Side-chain swaps in an antibody Fv designed against a DUF1573 domain-containing protein

Target, a DUF1573 domain-containing protein: MSTTRSGEMVSAQIGKMGVIANLTNANFALADGQCFNVKNDGTAPVALQVQLAGMPDGEFIETTFDIGWNPEIVRVVKQTSLSNINLKYGY

Starting Fv, with heavy chain (HC) and light chain (LC) each numbered sequentially: VH: EVQLVQSGAEVKKPGESLKISCKGSGYTFTLYHIGWVRQMPGKGLEWMGIIDPYDSDTRYSPSFQGQVTISADKSITTAYLQWSSLKASDTAMYYCARASASGYFDYWGQGTLVTVSS VL: DIVMTQTPLSSPVTLGQPASISCRSSQSLDNGNGVMALSWLQQRPGQPPRLLIYDATNRASGVPDRFSGSGAGTDFTLKISRVEAEDVGVYYCMQNLQLPLTFGGGTKVEIK

Backbone model:
Amino acid sequence: MSTTRSGEMVSAQIGKMGVIANLTNANFALADGQCFNVKNDGTAPVALQVQLAGMPDGEFIETTFDIGWNPEIVRVVKQTSLSNINLKYGY
Amino acid sequence: EVQLVQSGAEVKKPGESLKISCKGSGYTFTLYHIGWVRQMPGKGLEWMGIIDPYDSDTRYSPSFQGQVTISADKSITTAYLQWSSLKASDTAMYYCARASASGYFDYWGQGTLVTVSS
Amino acid sequence: DIVMTQTPLSSPVTLGQPASISCRSSQSLDNGNGVMALSWLQQRPGQPPRLLIYDATNRASGVPDRFSGSGAGTDFTLKISRVEAEDVGVYYCMQNLQLPLTFGGGTKVEIK
Repeated sequence: MSTTRSGEMVSAQIGKMGVIANLTNANFALADGQCFNVKNDGTAPVALQVQLAGMPDGEFIETTFDIGWNPEIVRVVKQTSLSNINLKYGY
Repeated sequence: EVQLVQSGAEVKKPGESLKISCKGSGYTFTLYHIGWVRQMPGKGLEWMGIIDPYDSDTRYSPSFQGQVTISADKSITTAYLQWSSLKASDTAMYYCARASASGYFDYWGQGTLVTVSS
Repeated sequence: DIVMTQTPLSSPVTLGQPASISCRSSQSLDNGNGVMALSWLQQRPGQPPRLLIYDATNRASGVPDRFSGSGAGTDFTLKISRVEAEDVGVYYCMQNLQLPLTFGGGTKVEIK
């Protein structure tokens, strides 16, 4: 059972997970353009730039990832200079 | 399909300025960082810096901070490496490389030989 | 800065025999879940570097299976199971865990 950023119940399942690492020296994306959700395992909400599944390539929008799983369907997470973030991806 | 094509070899004198280019094609240019790597004659590889072409966020190796300028023009999918005043010690091969989503360099340009001599 | 130390500096090898190249980092390259931020590059004479191995063990697309990477933490190895003439060149390890990005000093593989 999955929930949205607001706690809203949705029909979603996570079958694969991993760590979003190295945002200080690269953007993060999965092979073949696979989309994913972001889990914020940190201690505070974090604002990041992302390309969402419905956006044109090369465009980014800022959104805030609350602690826990977030509902955004993400294709790319842009590099950030923020420190002390702890993010996972899932799909 | 993914290609990085660099500008041609340069022969310069000390004190001259120079801007060399790296044109990316076959992929969405603003999604991937471009790094610059120096190789002095007969020597190894040295990372100079990296740029995000989306917003030109640029990070330099401490060894090259203040010595060169890295820039990009995303409208023509091109990154640049630039000196305001060349030194003889700048004689080297310069490579651009695309950073993968995990931060390793997956595609490399052919190199630009810069020769600086009196 | 993470220091990358490669050995040997030169590896003369008889054609068809194995070669082994070592890379040691001054700190662990584990990115937090057991994936090592270590890549291997090949530079043939007169050519740009080419990616061989990423994340310490994964071969890049188009790289022959005679190339293999292993290791974890601070100690990594690139092996060529049977050296061919086209494998002559200099091999570099690189860490991409943190800035500044750093390379090993290189290992020259040549046919004796």

All structures and changes in binding described here are computational predictions, and none has been checked by experiment.

Variant 1. HC D52N is made in the starting design, the first reference, where HC Asp52 forms a salt bridge with target Lys78. With this swap, predicted binding goes down sharply. The variant cannot be placed reliably on the target. Asparagine keeps the size of aspartate but removes its charge, which suggests that the charge matters here.

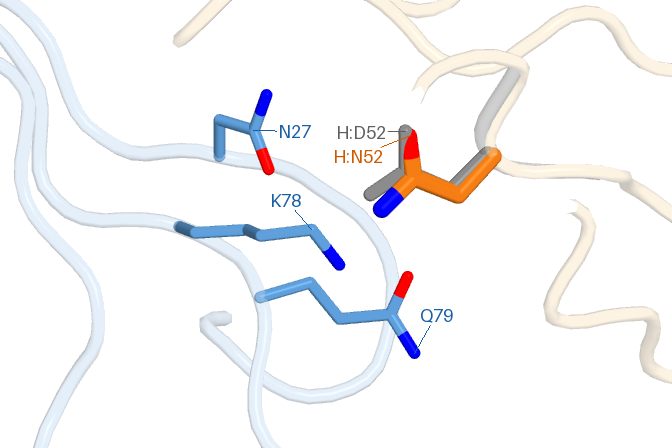
HC D52N overlaid on the reference pose, with the old side chain in gray, the new one in orange and target Asn27, Lys78 and Gln79 in blue. Throughout, dashed lines are the polar contacts of just the one model drawn; the text counts only contacts that most of the models share.

Variant 2. HC T28D replaces a threonine that rests against target Asp57. After this swap, affinity is expected to be about level with the reference, which is retained. HC Asp28 has no stable partner, while hydrogen bonds appear from LC Asn31 to the backbone of target Ala21 and from the LC Leu97 backbone to target Thr24. The threonine contact may be minor, or these gains may offset its loss.

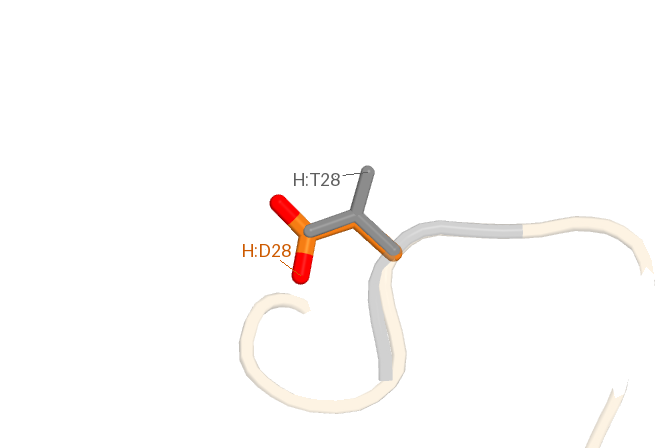
HC T28D in the variant's pose, with no target residue near enough to be drawn.

Variant 3. HC D52E lengthens the acidic side chain that pairs with target Lys78. Modelled engagement of the target wanes greatly, and no dependable binding mode emerges. Charge alone therefore seems insufficient: the carboxylate probably has to sit at the shorter reach of aspartate.

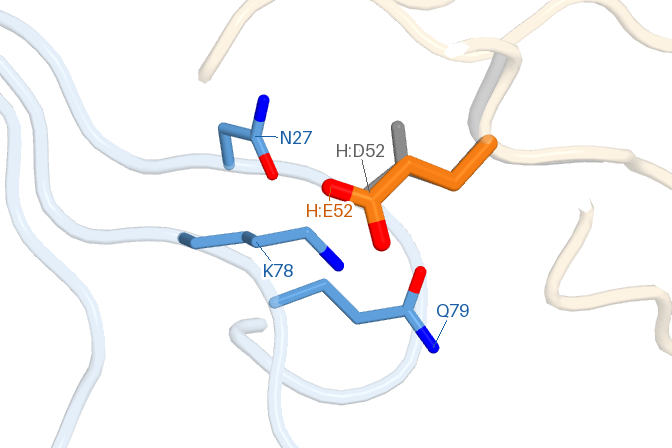
HC D52E overlaid on the reference pose, near target Asn27, Lys78 and Gln79.

Variant 4. HC D52Q puts a longer, neutral amide in place of the same partner of target Lys78. When this swap is made, predicted binding falls steeply, and the position of the Fv is uncertain. Glutamine alters both charge and length, so the result fits a need for aspartate itself.

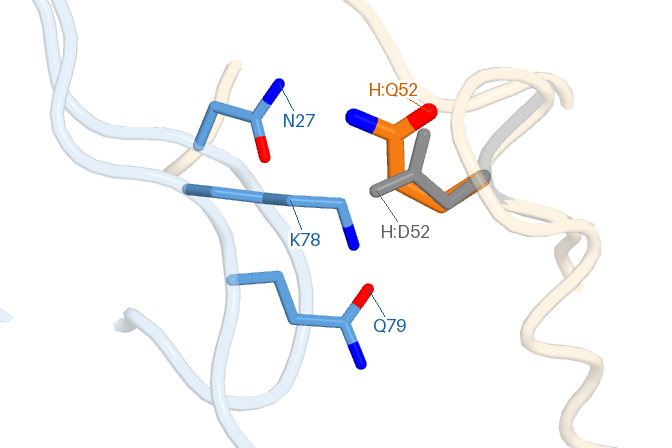
HC D52Q overlaid on the reference pose, beside target Asn27, Lys78 and Gln79.

Variant 5. HC L31F+D52Y+D55E is combined with LC L99A. In the reference, HC Leu31 lies against target Gly58 and Phe60 and hydrogen-bonds through its backbone to target Asn27. Both aspartates pair with target Lys78, and LC Leu99 touches target Asn25. After these swaps, the Fv is predicted to show a large loss in affinity. Its contacts cannot be assigned. Removing HC Asp52 could be explanation enough, although the other swaps may contribute.

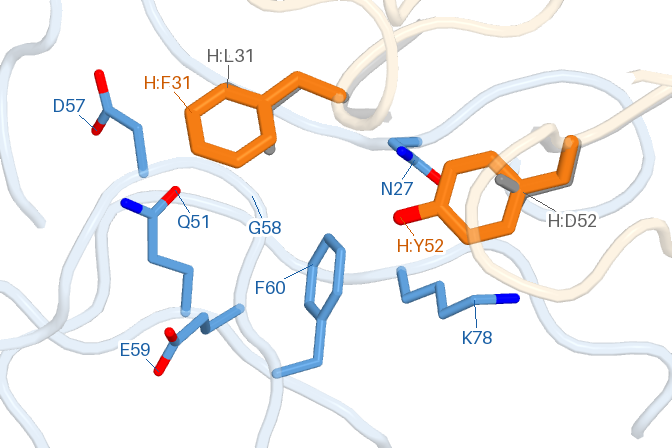
HC L31F+D52Y overlaid on the reference pose, with target residues including Asn27, Gly58, Phe60 and Lys78.

Variant 6. HC L31T+H33L+Y54D+S102Y alters all three HC binding loops. HC Leu31 contacts target Asn27, Gly58 and Phe60, and HC His33 touches target Ala26 and hydrogen-bonds to Gln79. HC Tyr54 lies against target Phe60 and Lys78, and the HC Ser102 backbone bonds to target Asn22. Computed engagement is far weaker, with no trustworthy structure for the complex. Loss of nonpolar surface around target Phe60 is a possible cause, but no single swap can be blamed.

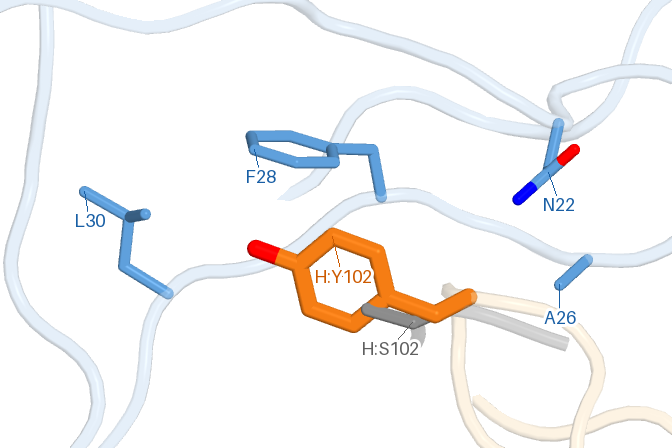
HC S102Y overlaid on the reference pose, near target Asn22, Ala26, Phe28 and Leu30.

Variant 7. HC D55Q neutralizes the other aspartate that forms a salt bridge with target Lys78. With this swap, predicted binding goes down, and the Fv has no well-defined placement. The loss is smaller than at HC position 52, suggesting that HC Asp55 has a supporting role in holding the lysine.

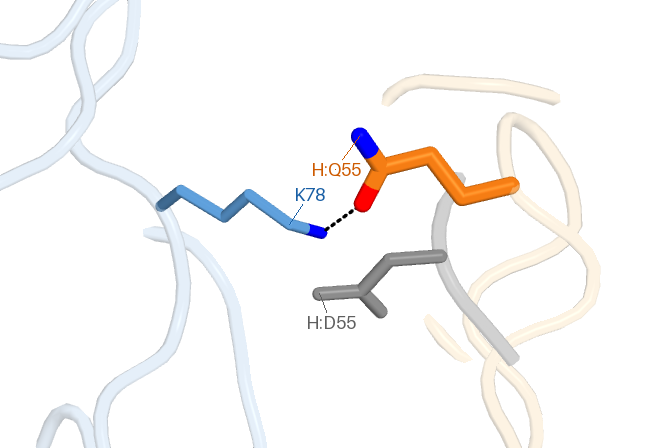
HC D55Q beside target Lys78.

Variant 8. LC N33R replaces an asparagine that sits against target Val19. After this swap, a large loss in affinity is predicted, and the starting design remains the reference. No reliable contacts are available to explain the loss. A long, positive side chain may fit poorly beside the valine, or be repelled by nearby target Lys88.

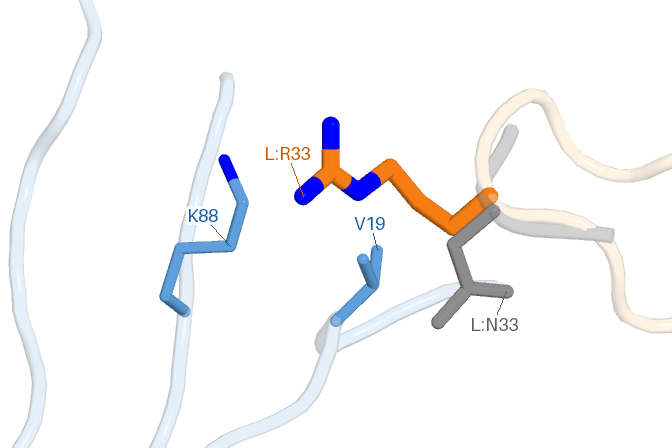
LC N33R overlaid on the reference pose, near target Val19 and Lys88.

Variant 9. HC Y32R replaces a tyrosine that has no persistent contact with the target. Predicted engagement intensifies greatly, and this variant becomes the reference. HC Arg32 only grazes target Ala29. Elsewhere, HC Tyr54 reaches target Val76 and HC Asp55 meets target Phe60. LC Asn33 trades its contact with target Val19 for a hydrogen bond to the backbone of target Ala21, and HC Ser102 loses its bond to target Asn22. The arginine's own contact hardly explains so large a gain, which may come from adjustments across the interface.

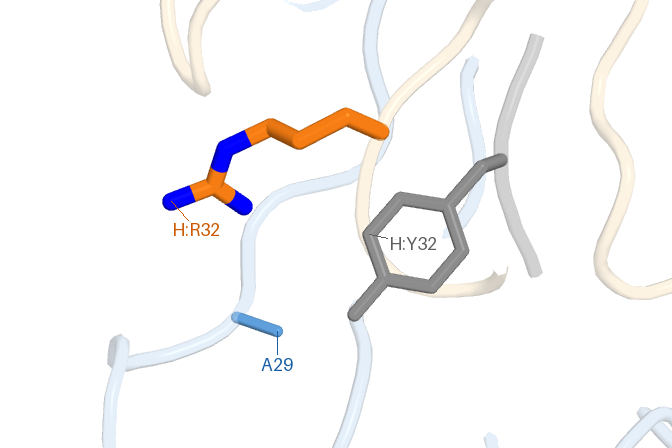
HC Y32R beside target Ala29.

Variant 10. HC G103H adds a side chain to a glycine whose backbone hydrogen-bonds to target Asn25. When this swap is made, predicted binding drops sharply. HC His103 touches target Leu30, and the Fv shifts. HC Thr28 and Leu31 gain contacts, but HC His33 loses its hold on target Asn25, Asn27 and Gln79. The ring probably cannot be accommodated without displacing the neighbouring loops.

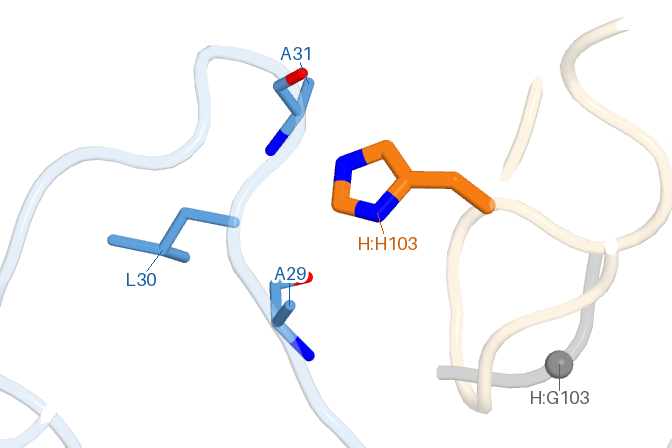
HC G103H in the variant's pose, near target Ala29, Leu30 and Ala31.

Variant 11. HC H33Y enlarges a histidine that now lies along target Asn25, Ala26 and Asn27 and hydrogen-bonds to Gln79. After this swap, the Fv is expected to lose affinity relative to the reference. HC Tyr33 touches target Asn25, Ala26 and Gln79 and bonds to Lys78, and HC Arg59 gains a bond to target Gln79. However, HC Tyr54 loses packing against target Gln51 and Val76, as does HC Asp55 against target Phe60. The larger ring may make its contacts at the expense of the adjacent loop.

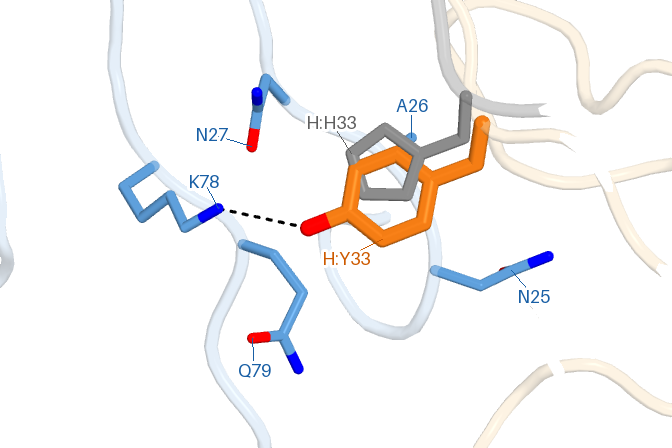
HC H33Y with target Asn25, Ala26, Asn27, Lys78 and Gln79.

Variant 12. HC Y54H changes a tyrosine that contacts target Gln51, Asp57, Gly58, Phe60 and Val76, with hydrogen bonds to Gln51 and the Gly58 backbone. Modelled engagement strengthens, and the swap is carried into the reference. HC His54 keeps all these interactions except that with Val76. In addition, HC Leu31 meets target Ala29, and HC Arg32 bonds to that alanine's backbone. The smaller ring may preserve the polar contacts while letting the neighbouring loop settle closer.

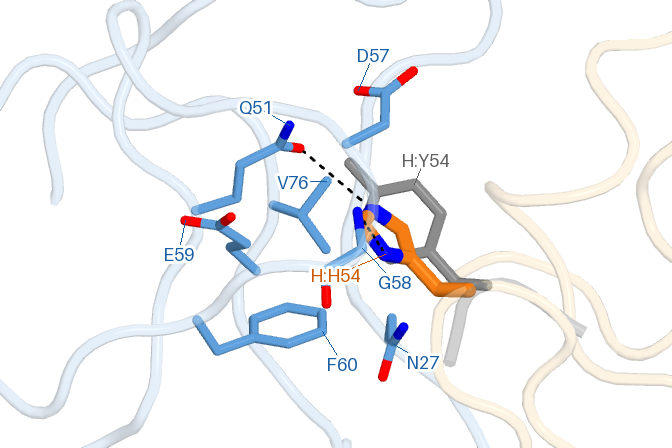
HC Y54H with target residues including Gln51, Asp57, Gly58, Phe60 and Val76.

Variant 13. HC R32Y+H33L+A101F is combined with LC L97G. In the reference, HC Arg32 bonds to the backbone of target Ala29, and HC His33 contacts target Asn25, Ala26, Asn27 and Gln79. HC Ala101 touches target Phe28, and the LC Leu97 backbone bonds to target Thr24. With these swaps, predicted binding goes up, and all four enter the reference. The Fv repositions, with HC Leu33 against target Asn25, Ala26 and Gln79, and HC Phe101 against target Asn27 and Ala29. The restored HC Tyr32 and the new LC Gly97 make only glancing contact. HC Thr28, Thr30 and Leu31 regain contacts seen at the start, while hydrogen bonds from HC Asp52 to target Asn27 and HC His54 to target Gln51 disappear. Improved nonpolar packing is a plausible reason, but the gain belongs to the combination.

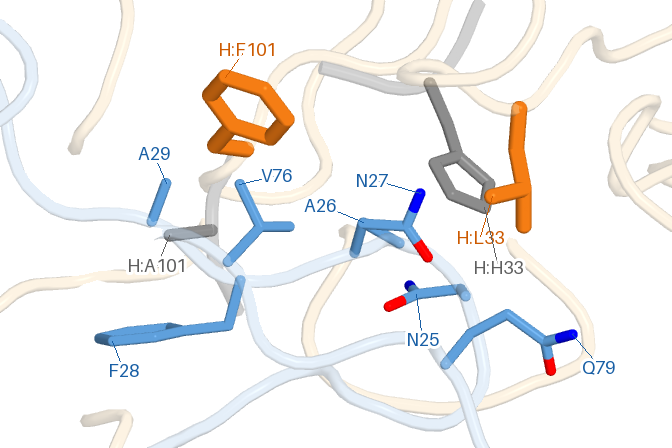
HC H33L+A101F with target Asn25 through Ala29, Val76 and Gln79.

Variant 14. HC G103Y replaces a glycine that now only brushes target Asn22 and Ala26. After this swap, predicted affinity lies far below that of the reference, and no credible binding mode is found. Together with the histidine result, this suggests that the site lacks room for a ring, or that the loop needs the backbone freedom of glycine.

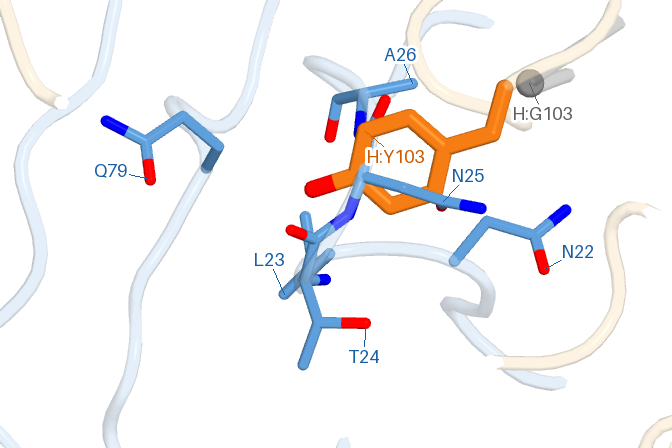
HC G103Y overlaid on the reference pose, near target Asn22 through Ala26 and Gln79.

Variant 15. HC T30N exchanges a threonine that hydrogen-bonds to the backbone of target Gly58. Predicted engagement persists essentially unchanged, and the reference keeps threonine. HC Asn30 makes the same bond, and HC Leu31 gains contact with target Phe60. Either small polar residue appears able to serve here.

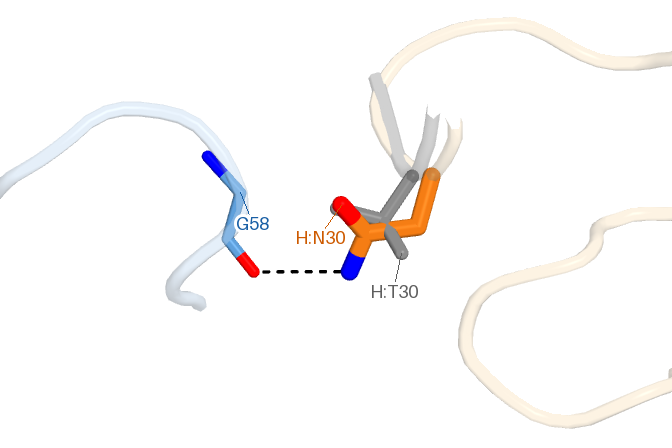
HC T30N beside target Gly58.

Variant 16. HC L33N puts a polar side chain of similar size in place of the leucine lying against target Asn25, Ala26 and Gln79. When this swap is made, predicted binding goes down steeply. HC Asn33 hydrogen-bonds to target Gln79 and the Asn25 backbone, and the Fv moves. HC Asp52 and His54 gain interactions, but HC Thr28, Thr30 and Leu31 lose theirs with target Asp57, Gly58 and Asn27, respectively. The new bonds probably do not repay the lost packing and the cost of stripping water from an amide.

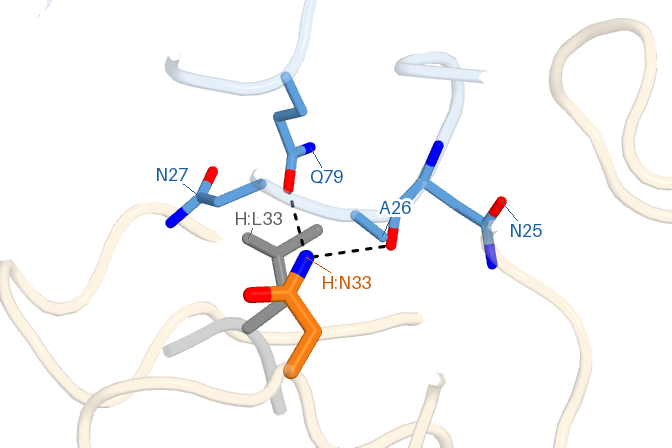
HC L33N with target Asn25, Ala26, Asn27 and Gln79.

Variant 17. HC D55S+F101Y is combined with LC G32Y+N96H. In the reference, HC Asp55 pairs with target Lys78, and HC Phe101 covers target Asn27 and Ala29. LC Gly32 skims target Val19, and the LC Asn96 backbone bonds to target Asn25. After these swaps, a loss in affinity is predicted. HC Tyr101 adds contact with target Phe28, LC Tyr32 rests on target Val19, and LC His96 keeps the backbone bond. HC Ser55 offers target Lys78 only a neutral hydrogen bond. Losing the salt bridge may outweigh the added packing, in line with HC D55Q, though this variant does not isolate it.

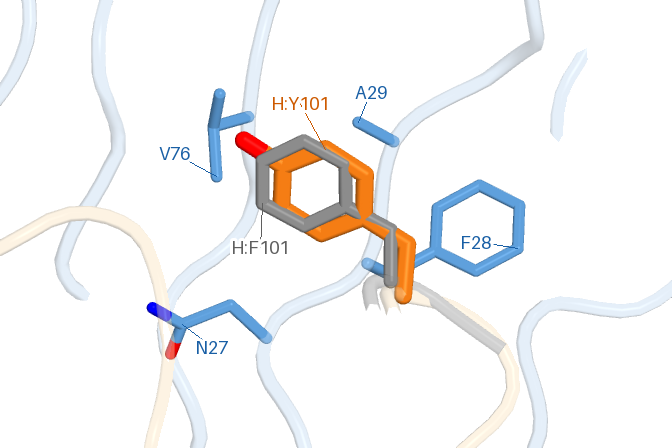
HC F101Y with target Asn27, Phe28, Ala29 and Val76.

Variant 18. HC I50L+R59N+S100R is combined with LC N33W. HC Ile50 touches target Asn25, and HC Ser100 lightly contacts target Ala26 and Asn27. HC Arg59 lies against target Thr24 and Ser81 and bonds to Gln79 and the Thr24 backbone. LC Asn33 sits on target Gly18 and Val19 and bonds to the Val19 backbone. Computed engagement wanes severely, and the complex cannot be modelled with confidence. Lost hydrogen bonds and added bulk are both possible causes, and their effects cannot be separated.

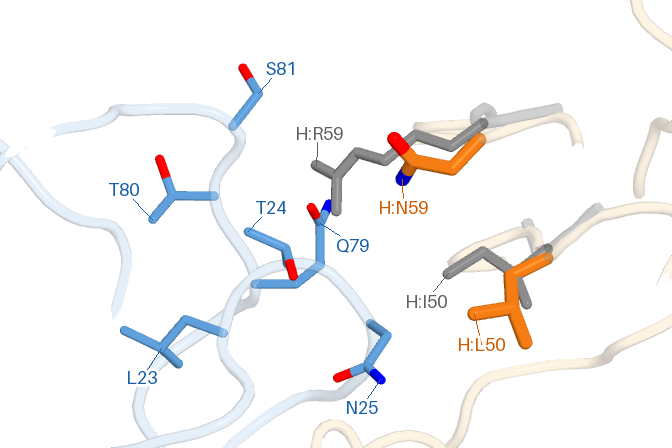
HC I50L+R59N overlaid on the reference pose, with target residues including Thr24, Asn25, Gln79 and Ser81.

The best design overall is variant 13, which differs from the start by HC H33L+Y54H+A101F and LC L97G, the earlier HC Y32R swap having been reversed. It is predicted to bind far better than the starting Fv, and its interface is modelled with confidence.

Final Fv: VH: EVQLVQSGAEVKKPGESLKISCKGSGYTFTLYLIGWVRQMPGKGLEWMGIIDPHDSDTRYSPSFQGQVTISADKSITTAYLQWSSLKASDTAMYYCARASFSGYFDYWGQGTLVTVSS VL: DIVMTQTPLSSPVTLGQPASISCRSSQSLDNGNGVMALSWLQQRPGQPPRLLIYDATNRASGVPDRFSGSGAGTDFTLKISRVEAEDVGVYYCMQNGQLPLTFGGGTKVEIK

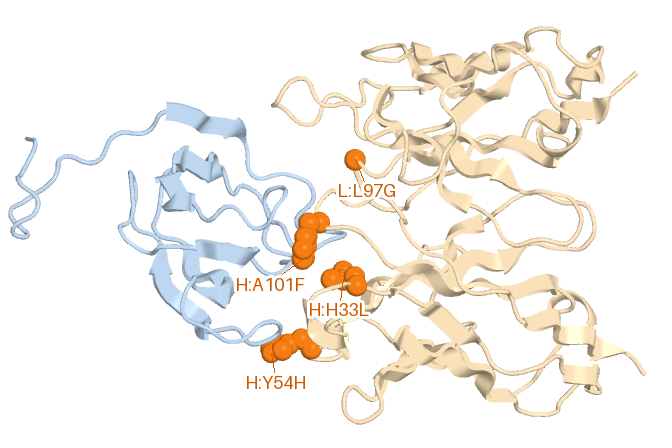
The final complex, with the target in pale blue, the Fv in pale orange and the side chains that differ from the start as orange spheres.

The predictions favor a binder that holds target Lys78 and Gln79 with charged and polar groups. HC position 52 appears to need aspartate specifically, and aspartate is also preferred at HC 55, while HC Asp57 and Arg59 hydrogen-bond to target Gln79. Beside target Phe60, histidine is favored over tyrosine at HC 54, and either threonine or asparagine at HC 30 can bond to the backbone of target Gly58.

Along the target loop from Asn22 to Ala29, the favored design relies largely on nonpolar packing and backbone hydrogen bonds. Leucine is much preferred to asparagine at HC 33, whereas HC Phe101 and LC Gly97 are supported only as part of a combination. HC Ile50, LC Leu99 and LC Leu101 gather around target Asn25, and the backbones of HC Ser102 and LC Asn96 bond to the loop. The predictions argue against removing either acidic partner of target Lys78, placing a ring at HC Gly103, using tyrosine at HC 33, or replacing LC Asn33 beside target Val19 with a long, positive side chain.